# Mutations in a minibinder against a tRNA-binding domain

The target is the tRNA-binding domain of the phenylalanine--tRNA ligase beta subunit from Geobacter sulfurreducens.

Target sequence: GGGLDQVVVAVVEERRKHPNADKLSLCKVNNGREILDIVCGAQNFTAGDKVALAQIGAVLPGDFKIKRSKIRGEESCGMLCSERELGLSAESEGIMILPSDLPLGVPLF

Starting binder sequence: MTAREKLDKRIDEKFEEMGVSATDYKLGLTGLQMIADALSKTTDEEDKEQLENLADDVRYEYMQ

A model of the two together, with the target as the first chain:
Amino acid sequence: GGGLDQVVVAVVEERRKHPNADKLSLCKVNNGREILDIVCGAQNFTAGDKVALAQIGAVLPGDFKIKRSKIRGEESCGMLCSERELGLSAESEGIMILPSDLPLGVPLF
Amino acid sequence: MTAREKLDKRIDEKFEEMGVSATDYKLGLTGLQMIADALSKTTDEEDKEQLENLADDVRYEYMQ
């Protein structure tokens, strides 16, 4: 399809400061199958939150392809999405925080 | 009013509705535009990769 089936429910297992950038976090994110290293610049979440994870291979609105990236020297194997990045709103503050009862690994779309 | 000025006004209006500052986001947009311009003028693959990495840095640090 449009690649949005690679945007899934995940949970943040760990969040710690990025060694090289004060605004960034290094996260361990569980997609129900494995733990992924994800960099995130949002401030509105904590370990235990369920989030919208765009996995490698996802294609977001605007033909924005998610790839393995290196952000300020740290690998990121995906992206934690805001409403804006998913095309659900023109502007948003921070990333989406999903209901705590959603199962891991289920596509959002 | 220029196209960029119209965009800035819409961004300011939406961020005001959310009760948050648009400053970082608008700096991010400017940075991405400058990087896109540099990419259009660049043919060296190593330089392109570095510019793309910088664009990713801008997205994560300023626009999330």

All structures and binding outcomes described here are computed predictions, and none comes from an experiment.

## Step 1: Asp8 to Glu, Lys14 to Arg, Tyr60 to Phe

Two mutations preserve charge in the binder's first helix, and another removes a hydroxyl from its third. The parent, here the starting design, has no reliable placement on the target, so its contacts cannot be assigned. Predicted binding is unchanged, and the mutations are dropped.

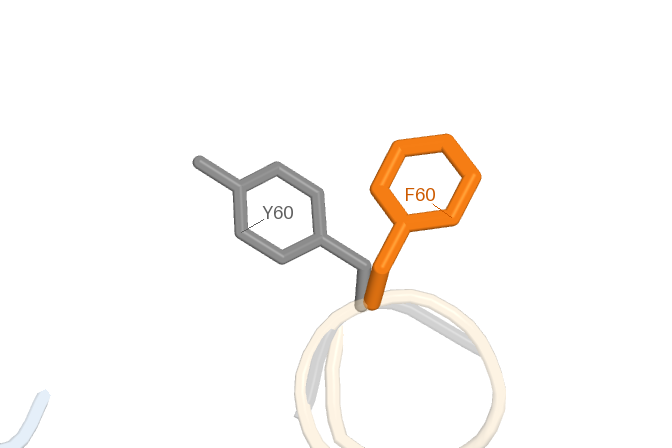
Tyr60 to Phe, with the old binder overlaid on the new pose, the old side chain gray and the new one orange; target residues, blue in close-ups, are too distant to appear here. These views use one predicted model apiece and draw its polar contacts as dashes; the text follows the consensus of the predictions, so the two can differ.

## Step 2: Met18 to Leu, Val20 to Ile, Tyr25 to Glu

The binder swaps hydrophobic residues in helix 1 and the following loop, and trades a ring for an acid in helix 2. Computed binding stays just as poor. The placement remains uncertain, and the parent is kept.

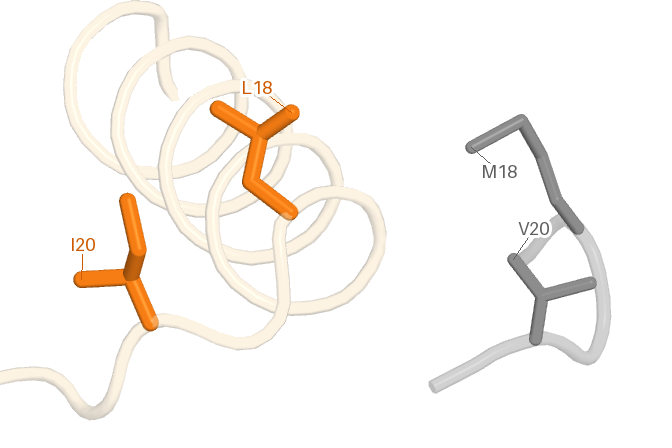
Overlay of Met18 to Leu and Val20 to Ile, with no target residue nearby.

## Step 3: Lys14 to Tyr, Asp24 to Tyr, Asp57 to Gln

Each binder helix gives up one charged residue for a neutral one. The calculation favors this variant no more than the parent, which stays. Although tyrosines offer broad packing surfaces, no dependable interface emerges.

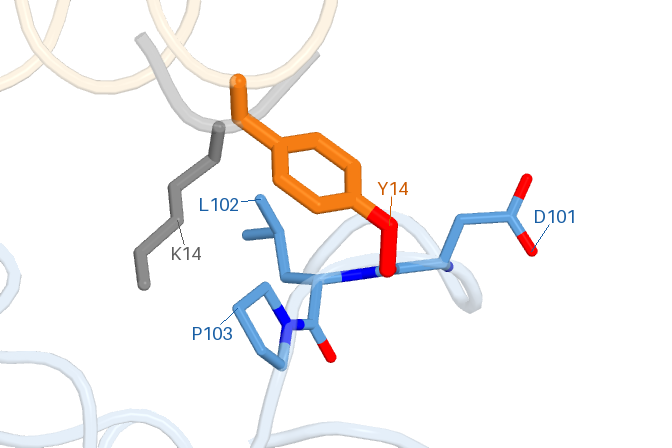
Overlay of Lys14 to Tyr, with target Asp101, Leu102 and Pro103.

## Step 4: Met18 to Asn, Tyr62 to Asp

Smaller, more polar side chains enter binder helices 1 and 3. The modelled interaction is as weak as before, with no trustworthy contacts, and neither mutation is retained.

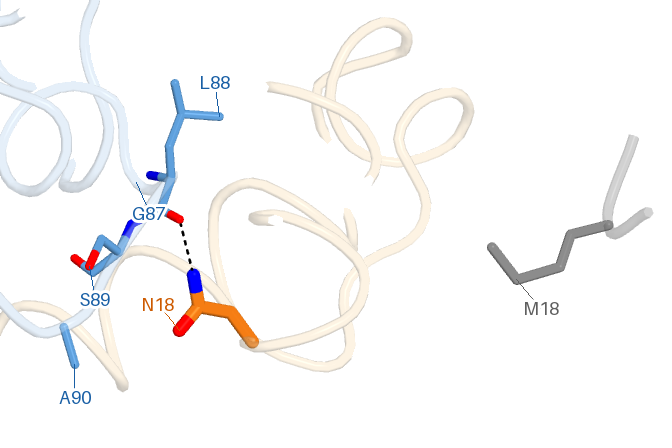
Overlay of Met18 to Asn, with target Gly87 through Ala90.

## Step 5: Thr2 to Ser, Glu17 to Thr, Val20 to Ile

Two conservative loop mutations accompany the removal of an acid from binder helix 1. Predicted binding does not move. The binder still lacks a defined site, and the starting design remains the parent.

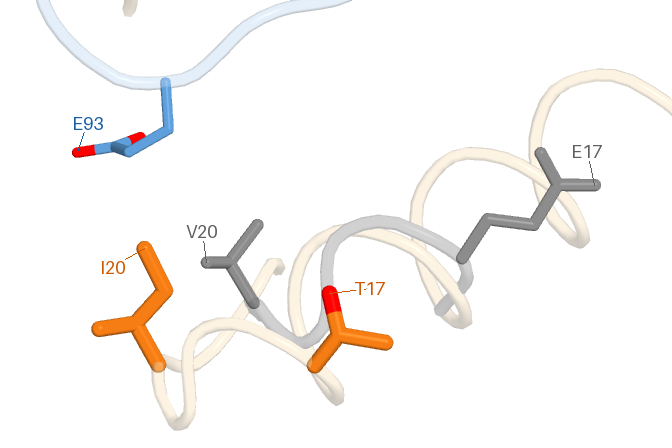
Val20 to Ile and Glu17 to Thr, with target Glu93.

## Step 6: Lys14 to Arg, Tyr60 to Phe

These binder mutations repeat step 1 while leaving Asp8 alone. Computed binding is again unchanged, so the pair offers no evident benefit with either acid at position 8 and is set aside.

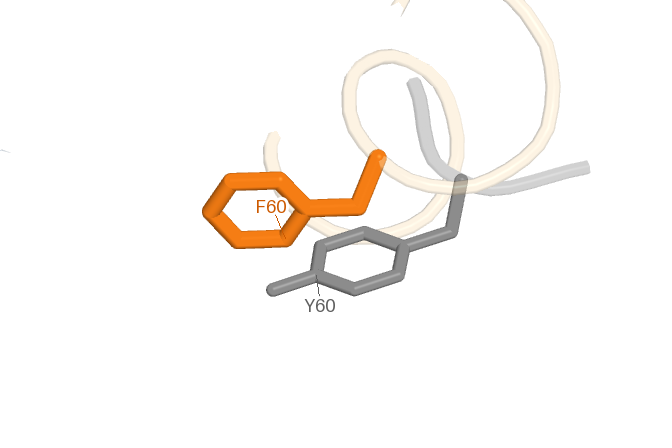
Overlay of Tyr60 to Phe, with no target residue in range.

## Step 7: Val20 to Glu, Gln33 to Lys, Gln50 to Leu, Asn53 to Glu

The binder receives an acid in the loop after helix 1, a base in helix 2, and a leucine and another acid in helix 3. None of the old residues has assignable contacts. Predicted binding is greatly improved, and this variant becomes the parent.

The binder now adopts a defined pose, with Asp57 and Glu61 pairing with target Arg72 and its Tyr60 lying against a hydrophobic patch. Yet none of the new side chains touches the target consistently. They may act through helix stability or overall charge, but the contacts do not explain the gain, and no single mutation can be credited.

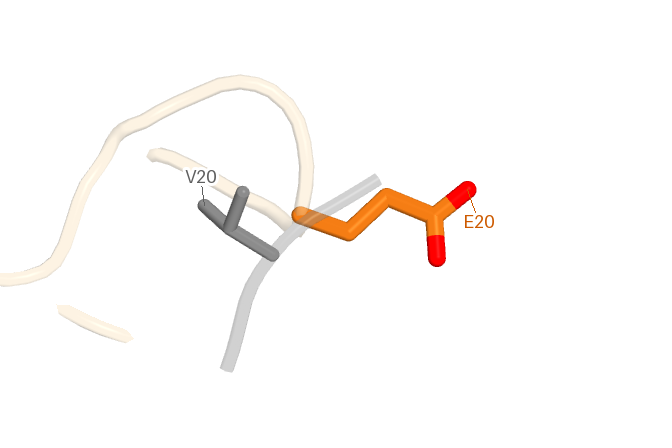
Overlay of Val20 to Glu, with no target residue close enough to show.

## Step 8: Asp24 to Trp, Tyr25 to Gln, Tyr60 to Met, Gln64 to Ile

In binder helix 2, Asp24 forms a salt bridge with target Lys23, and Tyr25 rests against target Arg84. Binder Tyr60 covers target Val39, Ile71 and Met79 and hydrogen-bonds to the Gly78 backbone. The binder's terminal Gln64 lies against target Gly41 and Ala42, hydrogen-bonding to the backbone of Gly41 and Leu80.

Computed binding falls sharply, and the parent stands. The variant cannot be placed reliably, plausibly because the replacements cannot reproduce the salt bridge or the side-chain hydrogen bonds.

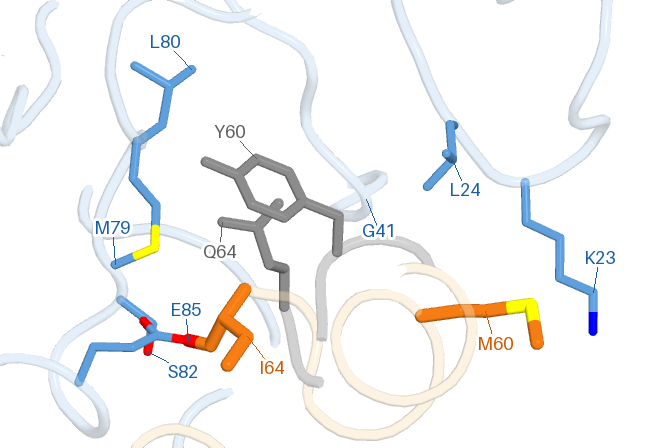
Gln64 to Ile and Tyr60 to Met, with target residues including Gly41, Met79 and Leu80.

## Step 9: Asp57 to Asn, Tyr60 to Ile, Glu61 to Asp

Two acids flank Tyr60 on binder helix 3, both packing against target Arg72 and forming salt bridges with it. Asp57 also hydrogen-bonds to that arginine's backbone, while Glu61 touches target Leu24.

The calculation disfavors the variant, which is discarded. Its pose differs, and none of the new residues holds a steady contact. Neutralizing one acid, shortening the other and removing the ring probably undo the fit of this helix face.

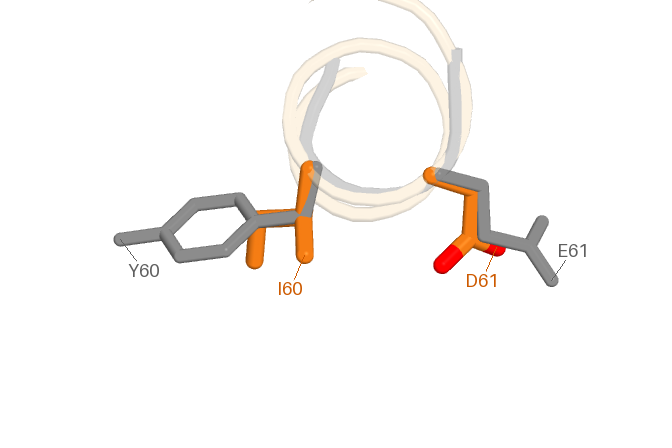
Overlay of Tyr60 to Ile and Glu61 to Asp, with no target residue nearby.

## Step 10: Tyr25 to Asn, Met63 to Phe, Gln64 to Glu

Binder Tyr25 leans on target Arg84. In the binder's tail, Met63 only grazes target Glu85, whereas Gln64 bonds to the target backbone. The modelled interaction gets much weaker, leaving the parent in place.

No clear pose survives. Glutamate resembles glutamine in shape but adds charge and lacks its hydrogen-bond donor, which may matter here, as may the missing Tyr25 ring.

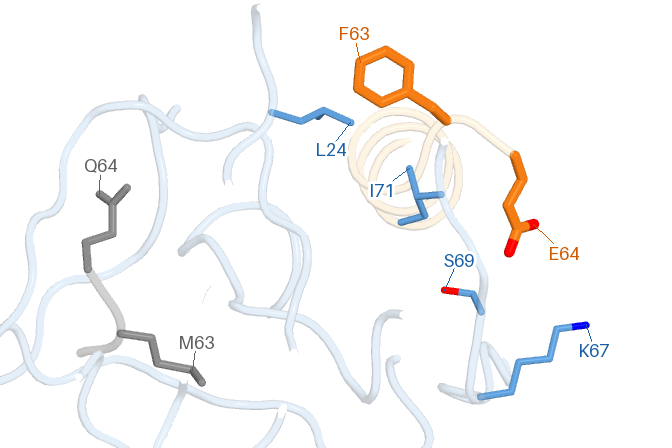
Overlay of Gln64 to Glu and Met63 to Phe, with target Leu24, Lys67, Ser69 and Ile71.

## Step 11: Asp8 to Glu, Tyr25 to Glu, Asp57 to Glu, Tyr60 to Glu

Glutamate replaces two binder aspartates that pair with target Arg72, and the tyrosines that meet target Arg84 and the hydrophobic patch. Predicted binding is greatly reduced, and the parent is retained.

The placement becomes uncertain. Extra negative charge appears to be no substitute for aromatic packing and acids of suitable length, even near basic target residues.

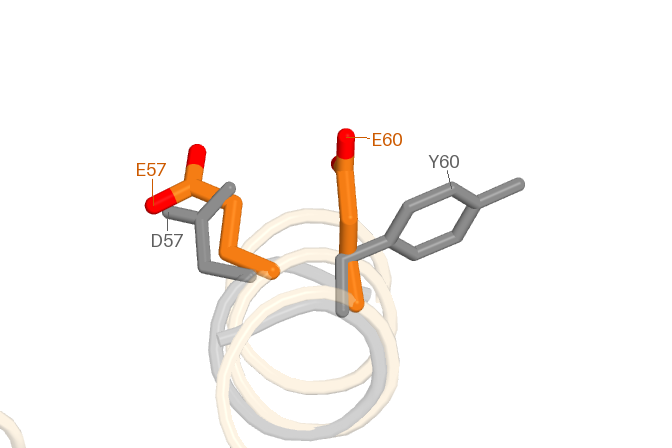
Overlay of Tyr60 to Glu and Asp57 to Glu, with no target residue in range.

## Step 12: Tyr25 to Asp, Asp57 to Trp, Glu61 to Asp, Met63 to Asn

In the parent, Asp57 and Glu61 hold target Arg72, Tyr25 meets target Arg84, and Met63 brushes target Glu85. This combination is strongly disfavored by the calculation and goes no further.

Its contacts cannot be read with confidence. A bulky indole at 57 and a shorter acid at 61 could disrupt the arginine site, although the other mutations may contribute.

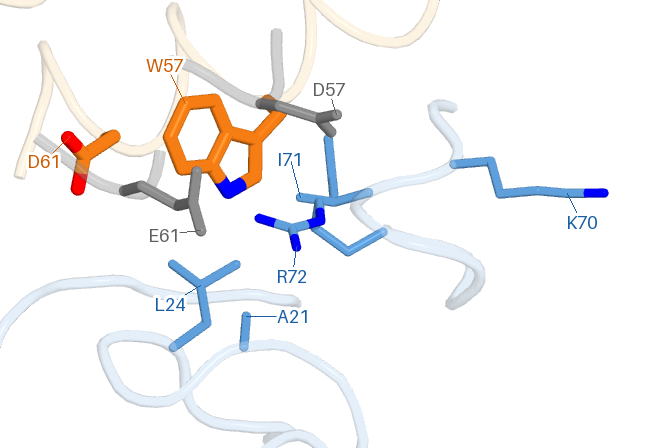
Asp57 to Trp and Glu61 to Asp, with target residues including Leu24, Ile71 and Arg72.

## Step 13: Tyr25 to Lys, Asp57 to Glu, Arg59 to Lys, Tyr60 to Phe

Binder Arg59 lies against target Phe64, while the other three residues engage target Arg84, Arg72 and the hydrophobic patch. Computed binding goes down steeply, so the parent stays.

The pose is no longer dependable. Lysine at 25 may repel target Arg84, and the conservative helix 3 mutations still alter reach and hydrogen bonding.

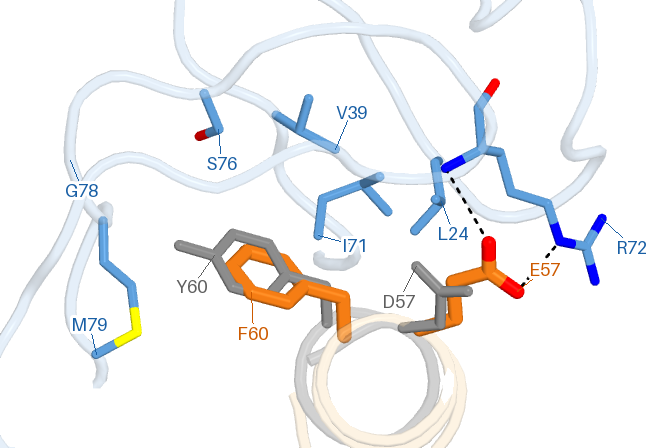
Tyr60 to Phe and Asp57 to Glu, with target residues including Val39, Ile71, Arg72 and Gly78.

## Step 14: Leu7 to Ile, Lys26 to Glu

Neither Leu7 in binder helix 1 nor Lys26 in helix 2 makes a persistent target contact. Predicted binding is slightly improved, and both mutations pass into the new parent.

The replacements also lack steady contacts. Reversing a positive charge might suit the basic target site, but no direct interaction accounts for this small gain.

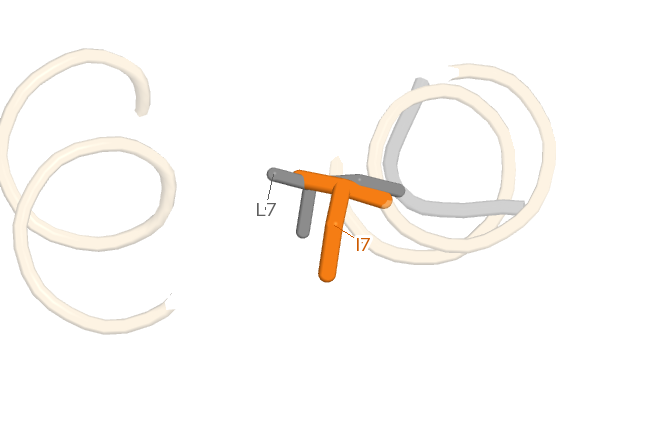
Leu7 to Ile, with no target residue close enough to show.

## Step 15: Arg4 to Leu, Lys48 to Ile, Asp57 to Val, Tyr60 to Gln

Arg4 in binder helix 1 sits near the like charge of target Arg72, and Lys48 in helix 3 has no regular target partner. Binder Asp57 and Tyr60 engage that arginine and the hydrophobic patch, respectively. The modelled interaction becomes far weaker, and the mutations are dropped.

The variant has no reliable pose. Any relief of repulsion at position 4 is probably outweighed by losing the acid and the ring.

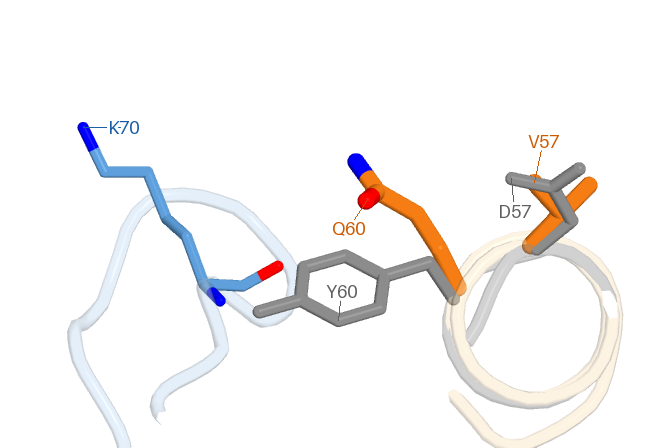
Overlay of Tyr60 to Gln and Asp57 to Val, with target Lys70.

## Step 16: Thr43 to Ser, Glu52 to Gln, Asp57 to Ile, Tyr60 to Phe

Binder Thr43, in a loop, and Glu52, in helix 3, make no lasting target contacts, whereas Asp57 and Tyr60 supply both packing and polar bonds. Predicted binding is reduced, and the parent is kept.

Ile57 packs against target Ile71 and Arg72, and Phe60 still covers the hydrophobic patch, but their predecessors' salt bridge and backbone hydrogen bonds are gone. Binder Asp24 also loses its bridge to target Lys23, Glu61 stops packing against target Arg72, and Arg4 no longer approaches that arginine. The result suggests that packing alone does not replace the polar interactions.

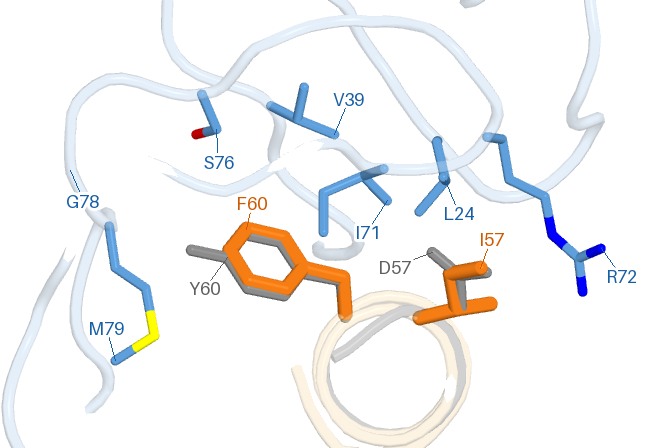
Tyr60 to Phe and Asp57 to Ile, with target residues including Val39, Ile71, Arg72 and Met79.

## Step 17: Ala3 to Ile, Arg4 to Lys, Thr23 to Pro

Binder Ala3, in helix 1, and Thr23, just before helix 2, have no steady target partners; Arg4 lies near target Arg72. Computed binding goes up, making this variant the parent.

None of the new residues touches the target consistently. However, the close approach of positive charges disappears, and binder Asp8 regains the salt bridge to target Arg72 seen in the step 7 design. Reduced repulsion is a plausible cause, though Lys4 is not tested apart from Ile3 and Pro23.

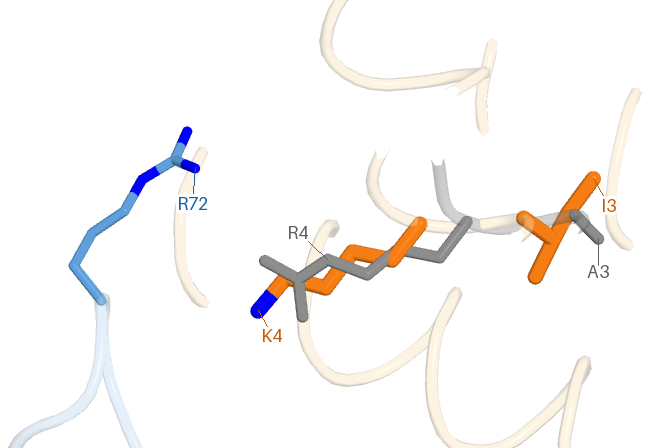
Arg4 to Lys and Ala3 to Ile, with target Arg72.

## Step 18: Tyr25 to Asp, Asp57 to Val

In the parent, Tyr25 rests on target Arg84, and Asp57 binds both the side chain and backbone of target Arg72. The calculation strongly disfavors the pair, and neither is adopted.

Asp25 finds no stable partner, while Val57 only packs against target Ile71 and Arg72. Binder Asp8 loses its salt bridge, and binder Asp56 loses both a bridge to target Lys67 and packing against Ile71. Binder Glu49 and Glu52 pair with Lys67 instead, and Asp24 gains packing against target Lys23. These additions apparently cannot offset the missing ring and the depleted network around target Arg72.

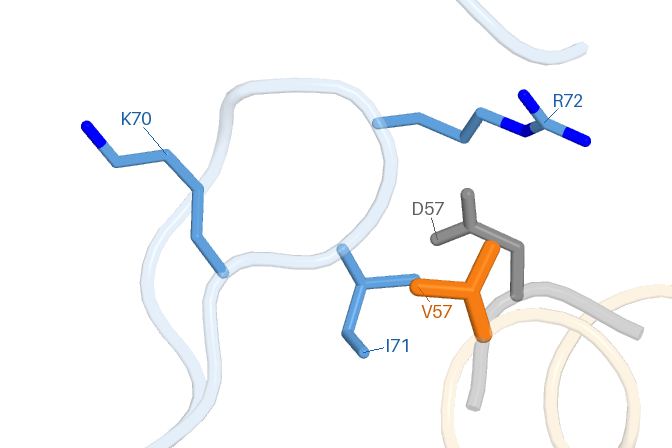
Asp57 to Val, with target Lys70, Ile71 and Arg72.

## The resulting design and what the predictions favor

The best design is that of step 17, which combines the mutations of steps 7, 14 and 17. Its interface is confidently modelled, and its predicted binding is far better than that of the starting design.

Final binder sequence: MTIKEKIDKRIDEKFEEMGESAPDYELGLTGLKMIADALSKTTDEEDKELLEELADDVRYEYMQ

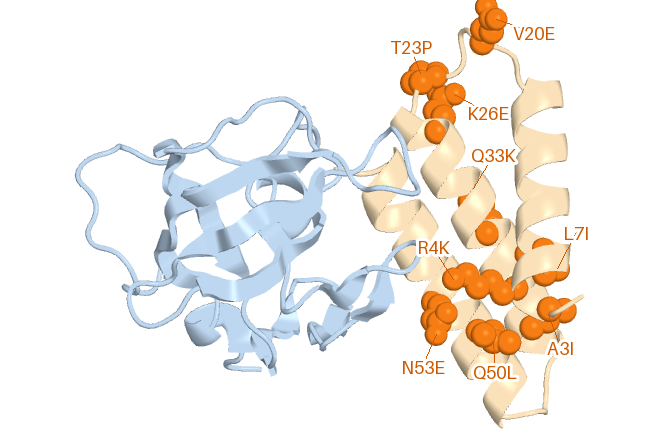
The whole final complex, with the target pale blue, the binder pale orange and side chains that differ from the start as orange spheres.

The predictions favor acids placed to meet the target's basic residues. Binder Asp8, Asp57 and Glu61 surround target Arg72, while Asp56 pairs with target Lys67 and Asp24 with target Lys23. They also favor side chains that combine packing with hydrogen bonds to the target backbone: tyrosine at 60, covering target Val39, Ile71 and Met79 while bonding to Gly78, and glutamine at 64, reaching target Gly41 and Leu80. Large side chains complete the interface, with binder Tyr25, Arg59 and Tyr62 against target Arg84, Phe64 and Lys23, respectively.

Once a pose is established, every variant that replaces binder Tyr25, Asp57, Tyr60, Glu61 or Gln64 has lower computed binding, although none of these mutations is tested alone. The calculations thus argue against resizing or neutralizing those acids, removing the rings or trading polar bonds for packing alone, and perhaps against an arginine beside target Arg72. They favor preserving the contact residues and adjusting the positions around them, since every retained mutation lies at a position without steady target contact in the final model.